Designing a nanobody against a fibulin C-terminal Ig-like domain

The target is a fibulin C-terminal Ig-like domain-containing protein from Panagrolaimus, and the sequence shown may be just one domain of it. Its site consists mostly of beta strands, with adjoining loops and a little helix. The binder is a 125-residue nanobody.

Target sequence: MKQCYPMDHFCLGNFTKEIIYQFAAIPTIKKVIKPLDVSKIKVHMSIPFSVEYILDRRNQNHFVVEQKENLGIIKLKAPIIGPAVEIIRLHINTKSRTQTLLAHNVAFIEVHVSRFAF

Starting nanobody: QVQLVESGGGLVQAGGSLRLACIASGRISSRYAMAWFRQAPGKEREFVAAISLSDGSTYYGESVKGRFTISRDNAKNTVYLQMNRLKPEDTAVYFCAALLGLSSPNIIIEVGGFWGQGTQVTVSS

Structure prediction before any mutation:
């Protein structure tokens, strides 16, 4: 977690904001040949920006995040046998054109895996 | 499955007003924000306005601030967009969305939402 410098009033006002919480449901998929979309995240701002999506390490065994411009797509890359609940933690760093960190958010995505296979 | 249906679009002269409505077919969690977006042909979808279902806080895109007002009627599962002093630049398809997002004056995070089909607003000069 980044710390703000003491006199950086913009950083202090925009330091980490939780929460985004999404509920998603998927079936048990016994074989994952091609990564499958689970959730999509997009950042909108009125000024020019860039965004960085960072999947928490604990989620990287079963998930990957692919990025297209400001769109992040969380995909399932390995089987999860239901019934199960997976909590995805996605870090979202929004930066100015000069790479100044404008915001850090943590999205929590609750994924429910059904016992019914597909 | 919750569906969102937009209404109230149409043709209006510049300087005029329209009121859009977004009706939800069922219960939407207070963790959602209801939002309006618009998309003109050949352009990216642009944020217009949002209202938090948890505390009623409202947020506006810079191009519409002071002219548009978002509001909700909890009893009818309906969110409204009052559009005043319309300009030709406001011509677009307007979409309603329910988004799980952290809203702030500067940043809207769109995650895991569902969307209506859109309603056309055309502003003639």
């Amino acid at each position: 977690m980044k710390q703000c410098y003491p006199m950086d009033h913009f950083c202090l006002g925009n330091f980490t904001k939780e929460i985004i919480y999404q509920f998603a449901a998927i079936p048990t998929i016994k074989k994952v040949i091609k990564p499958l979309d689970v959730s999509k995240i997009k950042v909108h701002m009125s000024i020019p920006f860039s965004v960085e999506y960072i999947l928490d390490r604990r989620n990287q065994n079963h998930f990957v995040v692919e990025q297209k411009e400001n769109l992040g797509i969380i995909k399932l890359k390995a089987p999860i046998i239901g019934p199960a609940v997976e909590i995805i933690r996605l870090h979202i760093n929004t930066k100015s054109r000069t790479q100044t960190l404008l915001a850090h958010n943590v999205a929590f995505i609750e994924v429910h895996v059904s016992r019914f296979a597909f | 499955q919750v569906q969102l249906v937009e209404s109230g679009g149409g043709l209006v002269q510049a300087g005029g007003s329209l009121r859009l409505a977004c009706i939800a077919s069922g219960r939407i969690s207070s963790r959602y924000a209801m939002a309006w977006f618009r998309q003109a042909p050949g352009k990216e979808r642009e944020f217009v306005a949002a209202i938090s279902l948890s505390d009623g806080s409202t947020y506006y895109g810079e191009s519409v601030k002071g002219r548009f007002t978002i509001s909700r009627d909890n009893a009818k599962n309906t969110v409204y967009l009052q559009m005043n002093r319309l300009k030709p630049e406001d011509t677009a398809v307007y979409f309603c969305a329910a988004l799980l997002g952290l809203s702030s004056p500067n940043i809207i995070i769109e995650v895991g939402g569902f969307w209506g089909q859109g309603t056309q607003v055309t502003v003639s000069s």

Residues are numbered sequentially along each chain, without an antibody scheme. All structures and outcomes here are computed, so they are plausible but untested. Each design is made from the baseline, the best design so far, which at first is the starting nanobody.

1. Does mutating isoleucine 108 to leucine and valine 111 to isoleucine, in the binder's CDR3 loop, help or hurt? Prediction: It helps. Binder Leu108 keeps the backbone hydrogen bond with target His44. Binder Ile111 still rests against target Ile20 and Ile41 and now also reaches target Ile109. Its extra carbon may fill this hydrophobic patch better, though neither mutation is tested alone. Both enter the baseline.

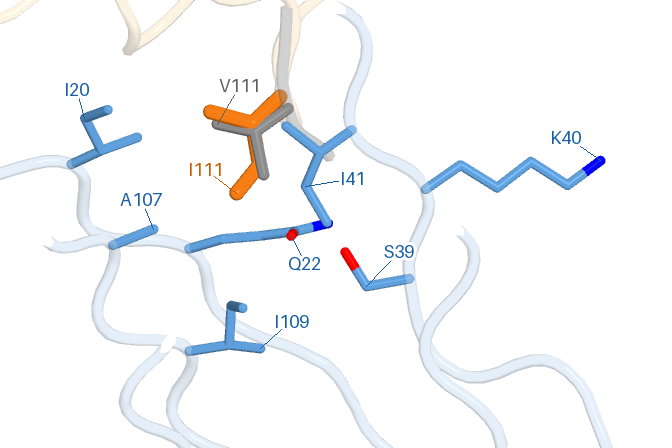
Valine 111 to isoleucine, with the old side chain gray, the new one orange, and target residues including Ile20, Ile41 and Ile109 blue. Only one of the repeated predictions is pictured each time, with dashes for its possible hydrogen bonds; the text follows the consensus of the predictions, so the two can differ.

2. What happens to affinity on mutating arginine 31 to tyrosine in CDR1, plus leucine 108 to isoleucine, glutamate 110 to methionine and glycine 112 to aspartate in CDR3? Prediction: It falls sharply. No reliable complex emerges. In the baseline, binder Arg31 and Gly112 only graze the target, whereas Glu110 pairs backbones with target Lys42 and hydrogen-bonds to target His44. Losing that polar side chain is one possible cause.

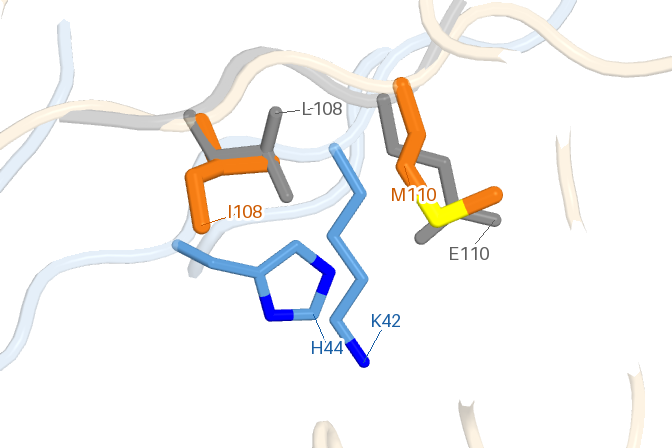
Glutamate 110 to methionine and leucine 108 to isoleucine, beside target Lys42 and His44.

3. If built, would a design with isoleucine 109 to glutamate bind better than the baseline? Prediction: Probably not; it falls far short. Binder Ile109 lies against target Ile20, Ile92 and Asn105, and the mutant cannot be placed with confidence. Burying a charge among these largely nonpolar neighbours is probably costly.

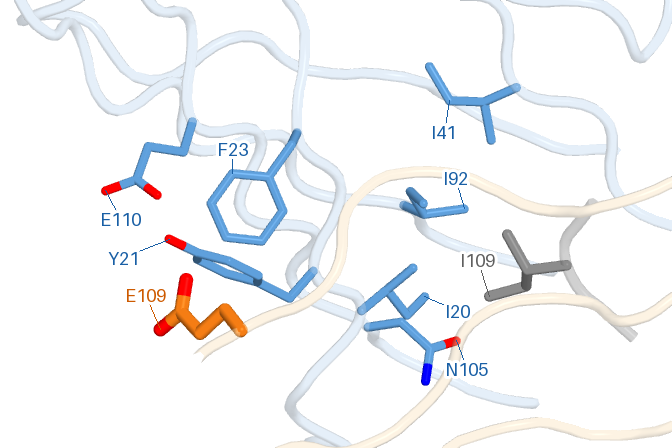
Isoleucine 109 to glutamate, overlaid on the earlier pose near target Ile20, Ile92 and Asn105.

4. Can I order glutamate 110 to valine without worrying about losing binding? Prediction: No, binding likely drops steeply. The model finds no convincing arrangement. Valine could in principle still pair backbones with target Lys42, but its side chain can neither hydrogen-bond to target His44 nor complement the lysine's charge. This single mutation suggests that the glutamate side chain itself matters.

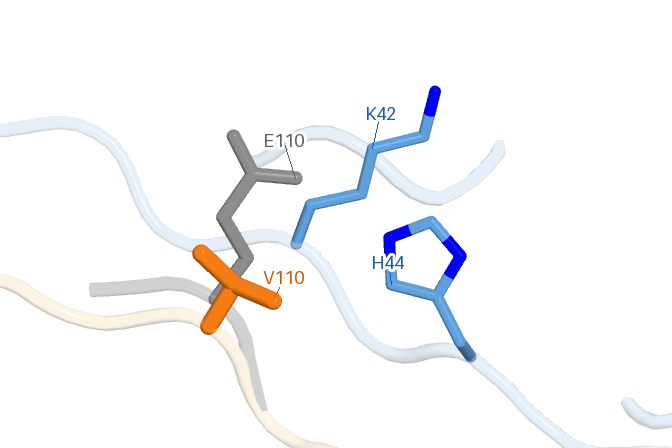
Glutamate 110 to valine, beside target Lys42 and His44.

5. Would serine 104 to proline, in CDR3, strengthen the binder's grip? Prediction: Yes, it strengthens binding. The serine has no lasting contact, and the proline only brushes target Ala103. Elsewhere, binder Phe47 gains contact with target Ser46, and binder Leu102 with target Ile19 and Asn105, while binder Ile109 leaves target Ile92 and Asn105. Proline restricts the backbone and may favor a better loop shape. It joins the baseline.

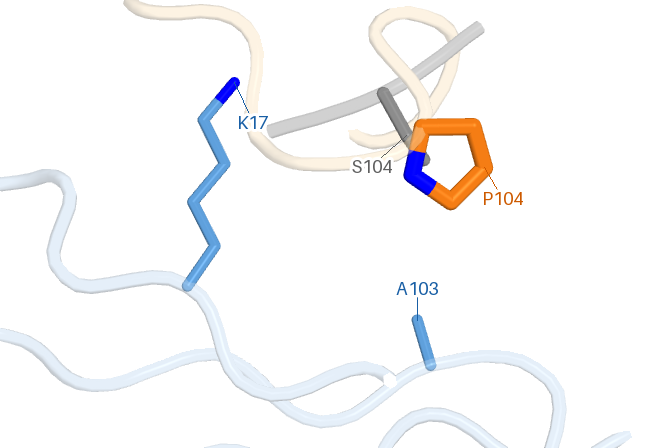
Serine 104 to proline, near target Lys17 and Ala103.

6. Does combining leucine 102 to tryptophan, serine 103 to arginine, proline 104 to arginine and glycine 112 to serine help or hurt? Prediction: It hurts badly. In the baseline, binder Leu102 meets target Ile19, Ile20 and Asn105, and binder Ser103 lies against target Lys17. The mutant has no dependable placement. Added bulk, positive charge near that lysine or loss of the proline could each contribute.

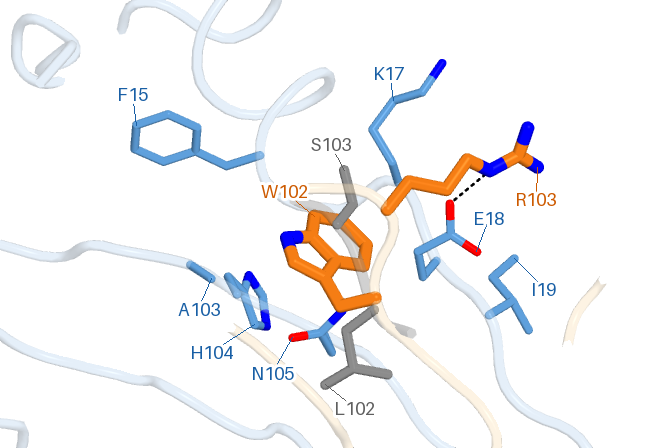
Leucine 102 to tryptophan and serine 103 to arginine, near target Lys17, Ile19 and Asn105.

7. What do arginine 31 to proline, glutamate 110 to threonine, isoleucine 111 to leucine and glycine 112 to leucine do to affinity? Prediction: They reduce it greatly. Binder Arg31 by now hydrogen-bonds to the backbone of target Ile19, which a proline side chain cannot do. Threonine may also be too short to replace glutamate beside target His44. With no trustworthy complex, the causes remain tangled.

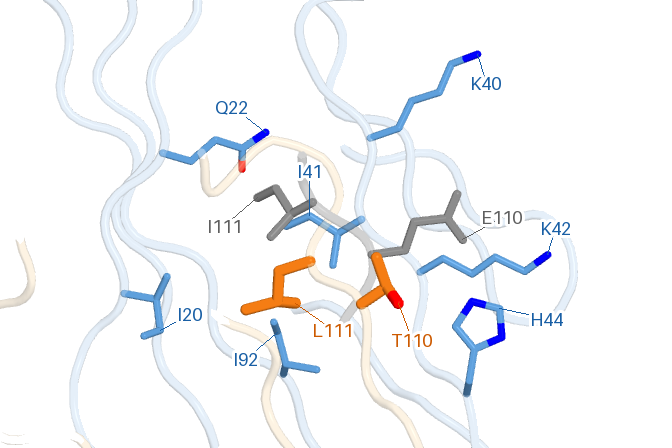
Isoleucine 111 to leucine and glutamate 110 to threonine, near target Ile41, Lys42 and His44.

8. If built, would a design with glycine 101 to alanine bind better than the baseline? Prediction: Probably not; they are about even. Either residue at this CDR3 position only skims target Ile19, so the added methyl group seems to offer little. The baseline keeps glycine.

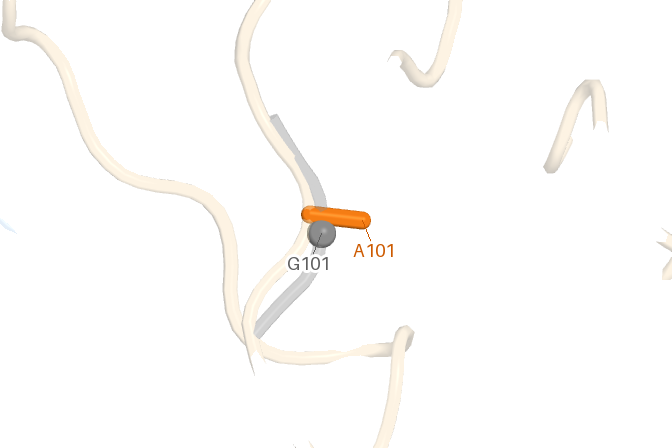
Glycine 101 to alanine, with no target residue close enough to draw.

9. Can I order leucine 102 to isoleucine, serine 103 to proline, leucine 108 to isoleucine and isoleucine 109 to proline without losing binding? Prediction: No, binding likely plummets. In the baseline, binder Ser103 makes a backbone hydrogen bond to target Asn105, and binder Ile109 touches target Ile20 and Ile41. The mutant finds no clear fit, perhaps because the prolines distort these stretches of backbone.

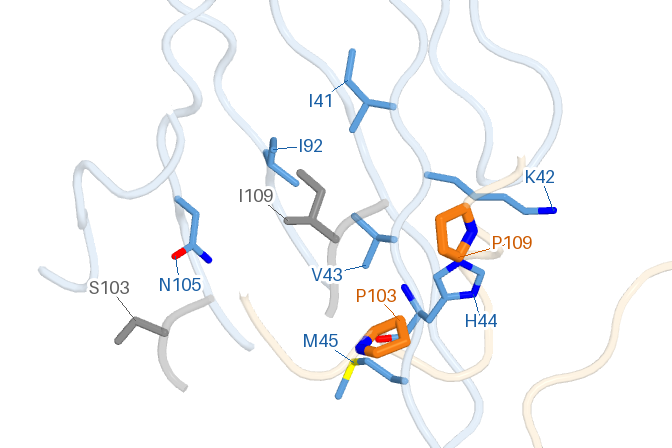
Isoleucine 109 to proline and serine 103 to proline, overlaid on the earlier pose near target Ile41, His44 and Asn105.

10. Would proline 104 to glycine, proline 105 to glycine, glutamate 110 to valine and isoleucine 111 to phenylalanine strengthen the grip? Prediction: No, they weaken it severely. The two prolines have little direct contact to lose, and the mutant's position is uncertain. Replacing binder Glu110 with valine is already damaging alone and could be explanation enough.

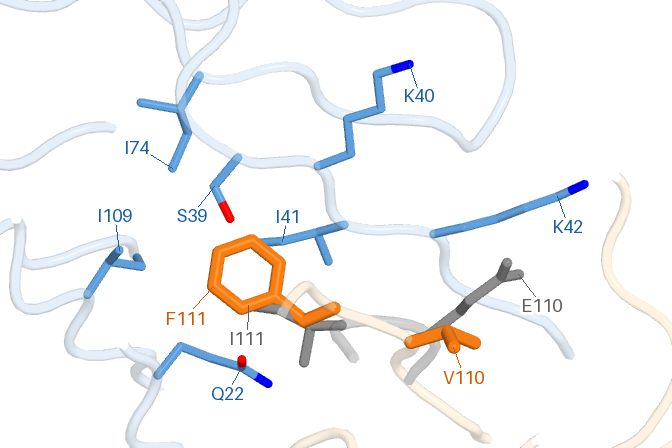
Isoleucine 111 to phenylalanine and glutamate 110 to valine, near target Gln22, Ile41 and Lys42.

11. Does leucine 108 to proline help or hurt? Prediction: It hurts a great deal. Binder Leu108 pairs backbones with target His44, and the mutant yields no credible complex. Proline lacks an amide hydrogen and suits strands poorly, so it probably breaks this pairing.

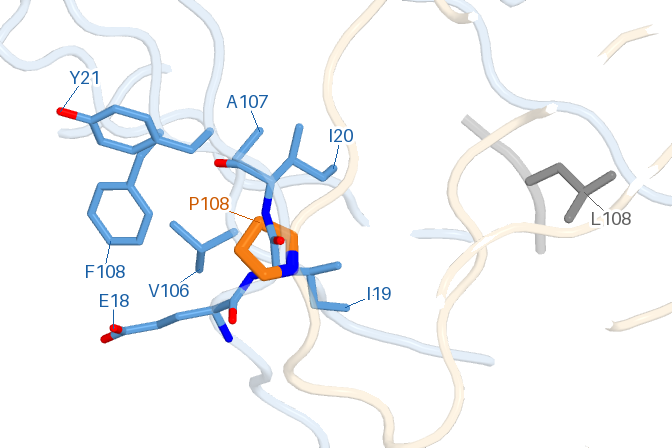
Leucine 108 to proline, overlaid on the earlier pose, with target Ile19, Ile20 and Tyr21.

12. What do leucine 99 to methionine and leucine 108 to tyrosine, both in CDR3, do to affinity? Prediction: They reduce it sharply. Both original leucines sit by target His44, with binder Leu99 just grazing it. The mutant does not settle reliably on the target. A bulky tyrosine may crowd the histidine, but the methionine cannot be ruled out.

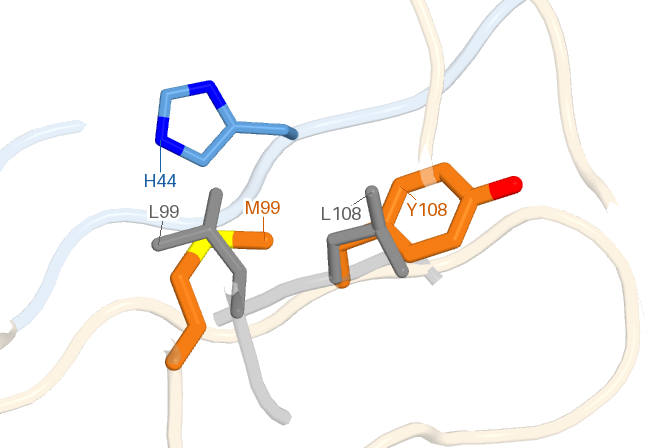
Leucine 108 to tyrosine and leucine 99 to methionine, beside target His44.

13. If built, would a design with isoleucine 107 to leucine and isoleucine 109 to leucine outbind the baseline? Prediction: Probably not; they are roughly level. Binder Leu107 keeps target Met45 and Thr94 and adds Val43, while binder Leu109 keeps target Ile20 and Ile41. Binder Asn106 gains contact with target Met45 and hydrogen bonds with target Ser46. Similar hydrophobic side chains appear tolerated, though the contacts do not explain why nothing improves. Neither mutation is kept.

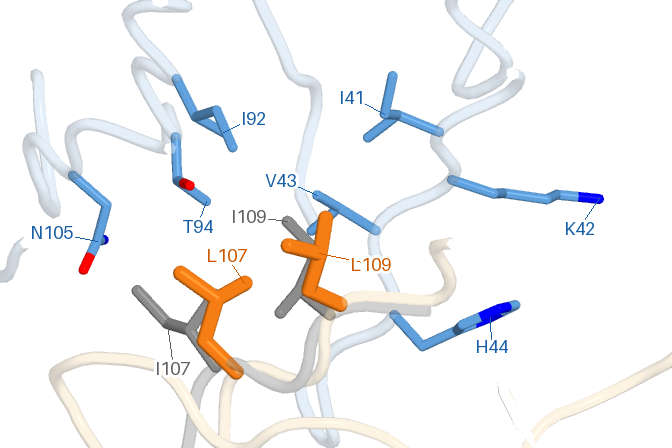
Isoleucines 107 and 109 to leucine, near target Ile41, Val43 and Thr94.

14. Can I order serine 52 to arginine and tyrosine 59 to tryptophan in CDR2, plus leucine 102 to valine and proline 105 to glycine, without losing binding? Prediction: Yes, binding should improve. Before and after, binder positions 52 and 105 make no persistent contact, and position 59 only brushes target Ser46. Binder Val102 keeps target Ile20 and Asn105 but loses Ile19. Binder Ser103 and Ile109 also stop leaning on target Lys17 and Ile41, respectively. These contacts leave the gain unexplained. All four mutations enter the baseline.

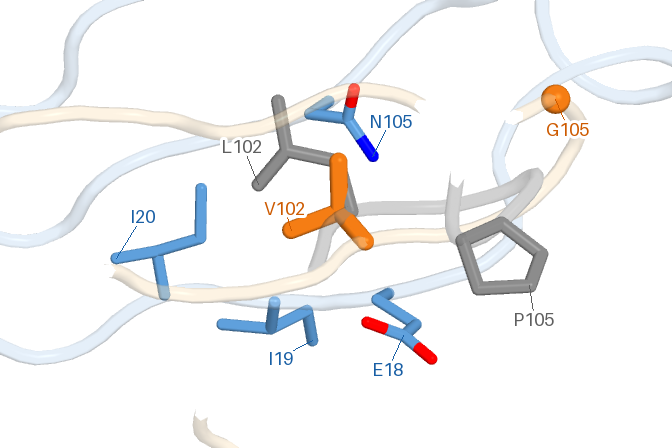
Leucine 102 to valine and proline 105 to glycine, near target Ile19, Ile20 and Asn105.

15. Would valine 102 to leucine, proline 104 to serine, leucine 108 to isoleucine and isoleucine 111 to phenylalanine strengthen the grip? Prediction: No, they weaken it greatly. Binder Ile108 adds packing against target His44, and binder Phe111 trades target Ile109 for Ile20 and Ala107. However, binder position 102 loses target Ile20 and Asn105, binder position 104 loses target Lys17 and Ala103, and binder Phe47 leaves target Ser46. Those losses apparently outweigh any local gain.

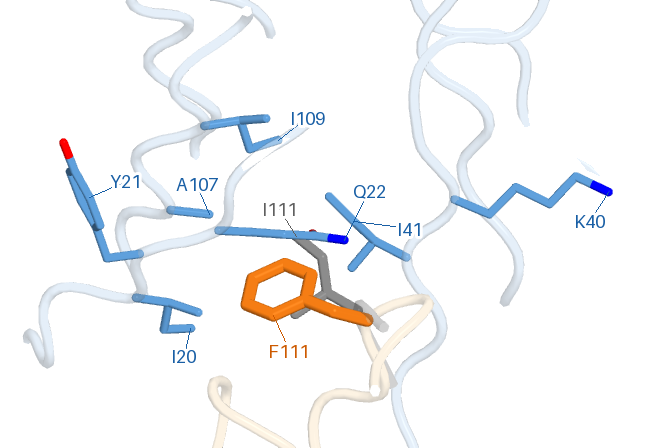
Isoleucine 111 to phenylalanine, among target Ile20, Gln22, Ile41 and Ala107.

16. Does tryptophan 59 to phenylalanine with isoleucine 111 to arginine help or hurt? Prediction: It hurts severely. No well-defined complex results. Binder Trp59 hardly meets the target, while binder Ile111 nestles against target Gln22, Ile41 and Ile109. A charge in that mostly hydrophobic patch is the likelier cause, though it is not isolated.

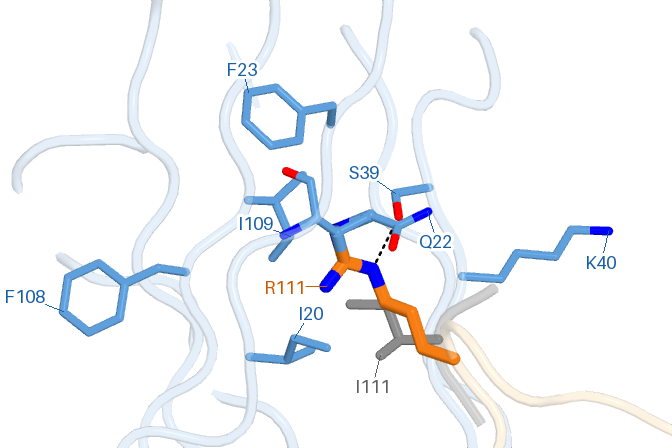
Isoleucine 111 to arginine, near target Ile20, Gln22 and Ile109.

The best overall is design 14, which is predicted to bind far better than the start and has a confidently modelled interface. It carries Arg52, Trp59, Val102, Pro104, Gly105, Leu108 and Ile111.

Final nanobody: QVQLVESGGGLVQAGGSLRLACIASGRISSRYAMAWFRQAPGKEREFVAAIRLSDGSTWYGESVKGRFTISRDNAKNTVYLQMNRLKPEDTAVYFCAALLGVSPGNILIEIGGFWGQGTQVTVSS

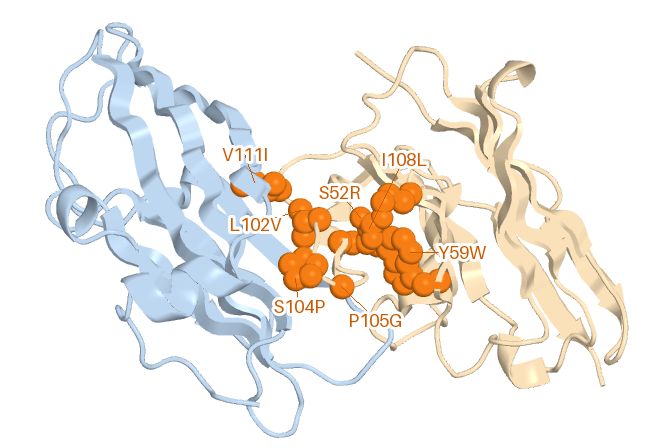
The final complex, with the target pale blue, the binder pale orange and side chains that differ from the start as orange spheres.

The predictions favor a CDR3 that pairs its backbone with the target strand carrying Lys42 and His44, using binder Leu108 and Glu110, with the glutamate also hydrogen-bonding to that histidine. They favor aliphatic side chains alongside: isoleucine or leucine at binder positions 107 and 109, facing target Met45 and Ile20 respectively, and isoleucine at 111, facing target Ile41 and Ile109. Binder Pro104 appears to shape the loop, Leu100 and Val102 cover target Ile20, and the binder's framework Phe37 and Phe47 meet target His44 and Ser46.

The clearest predicted liabilities in the binder are proline at 108, glutamate at 109 and valine at 110, each damaging alone. Other replacements of Glu110, aromatic residues at 102, 108 or 111, and arginine at 111 also look unfavorable, though that evidence comes only from combined mutations.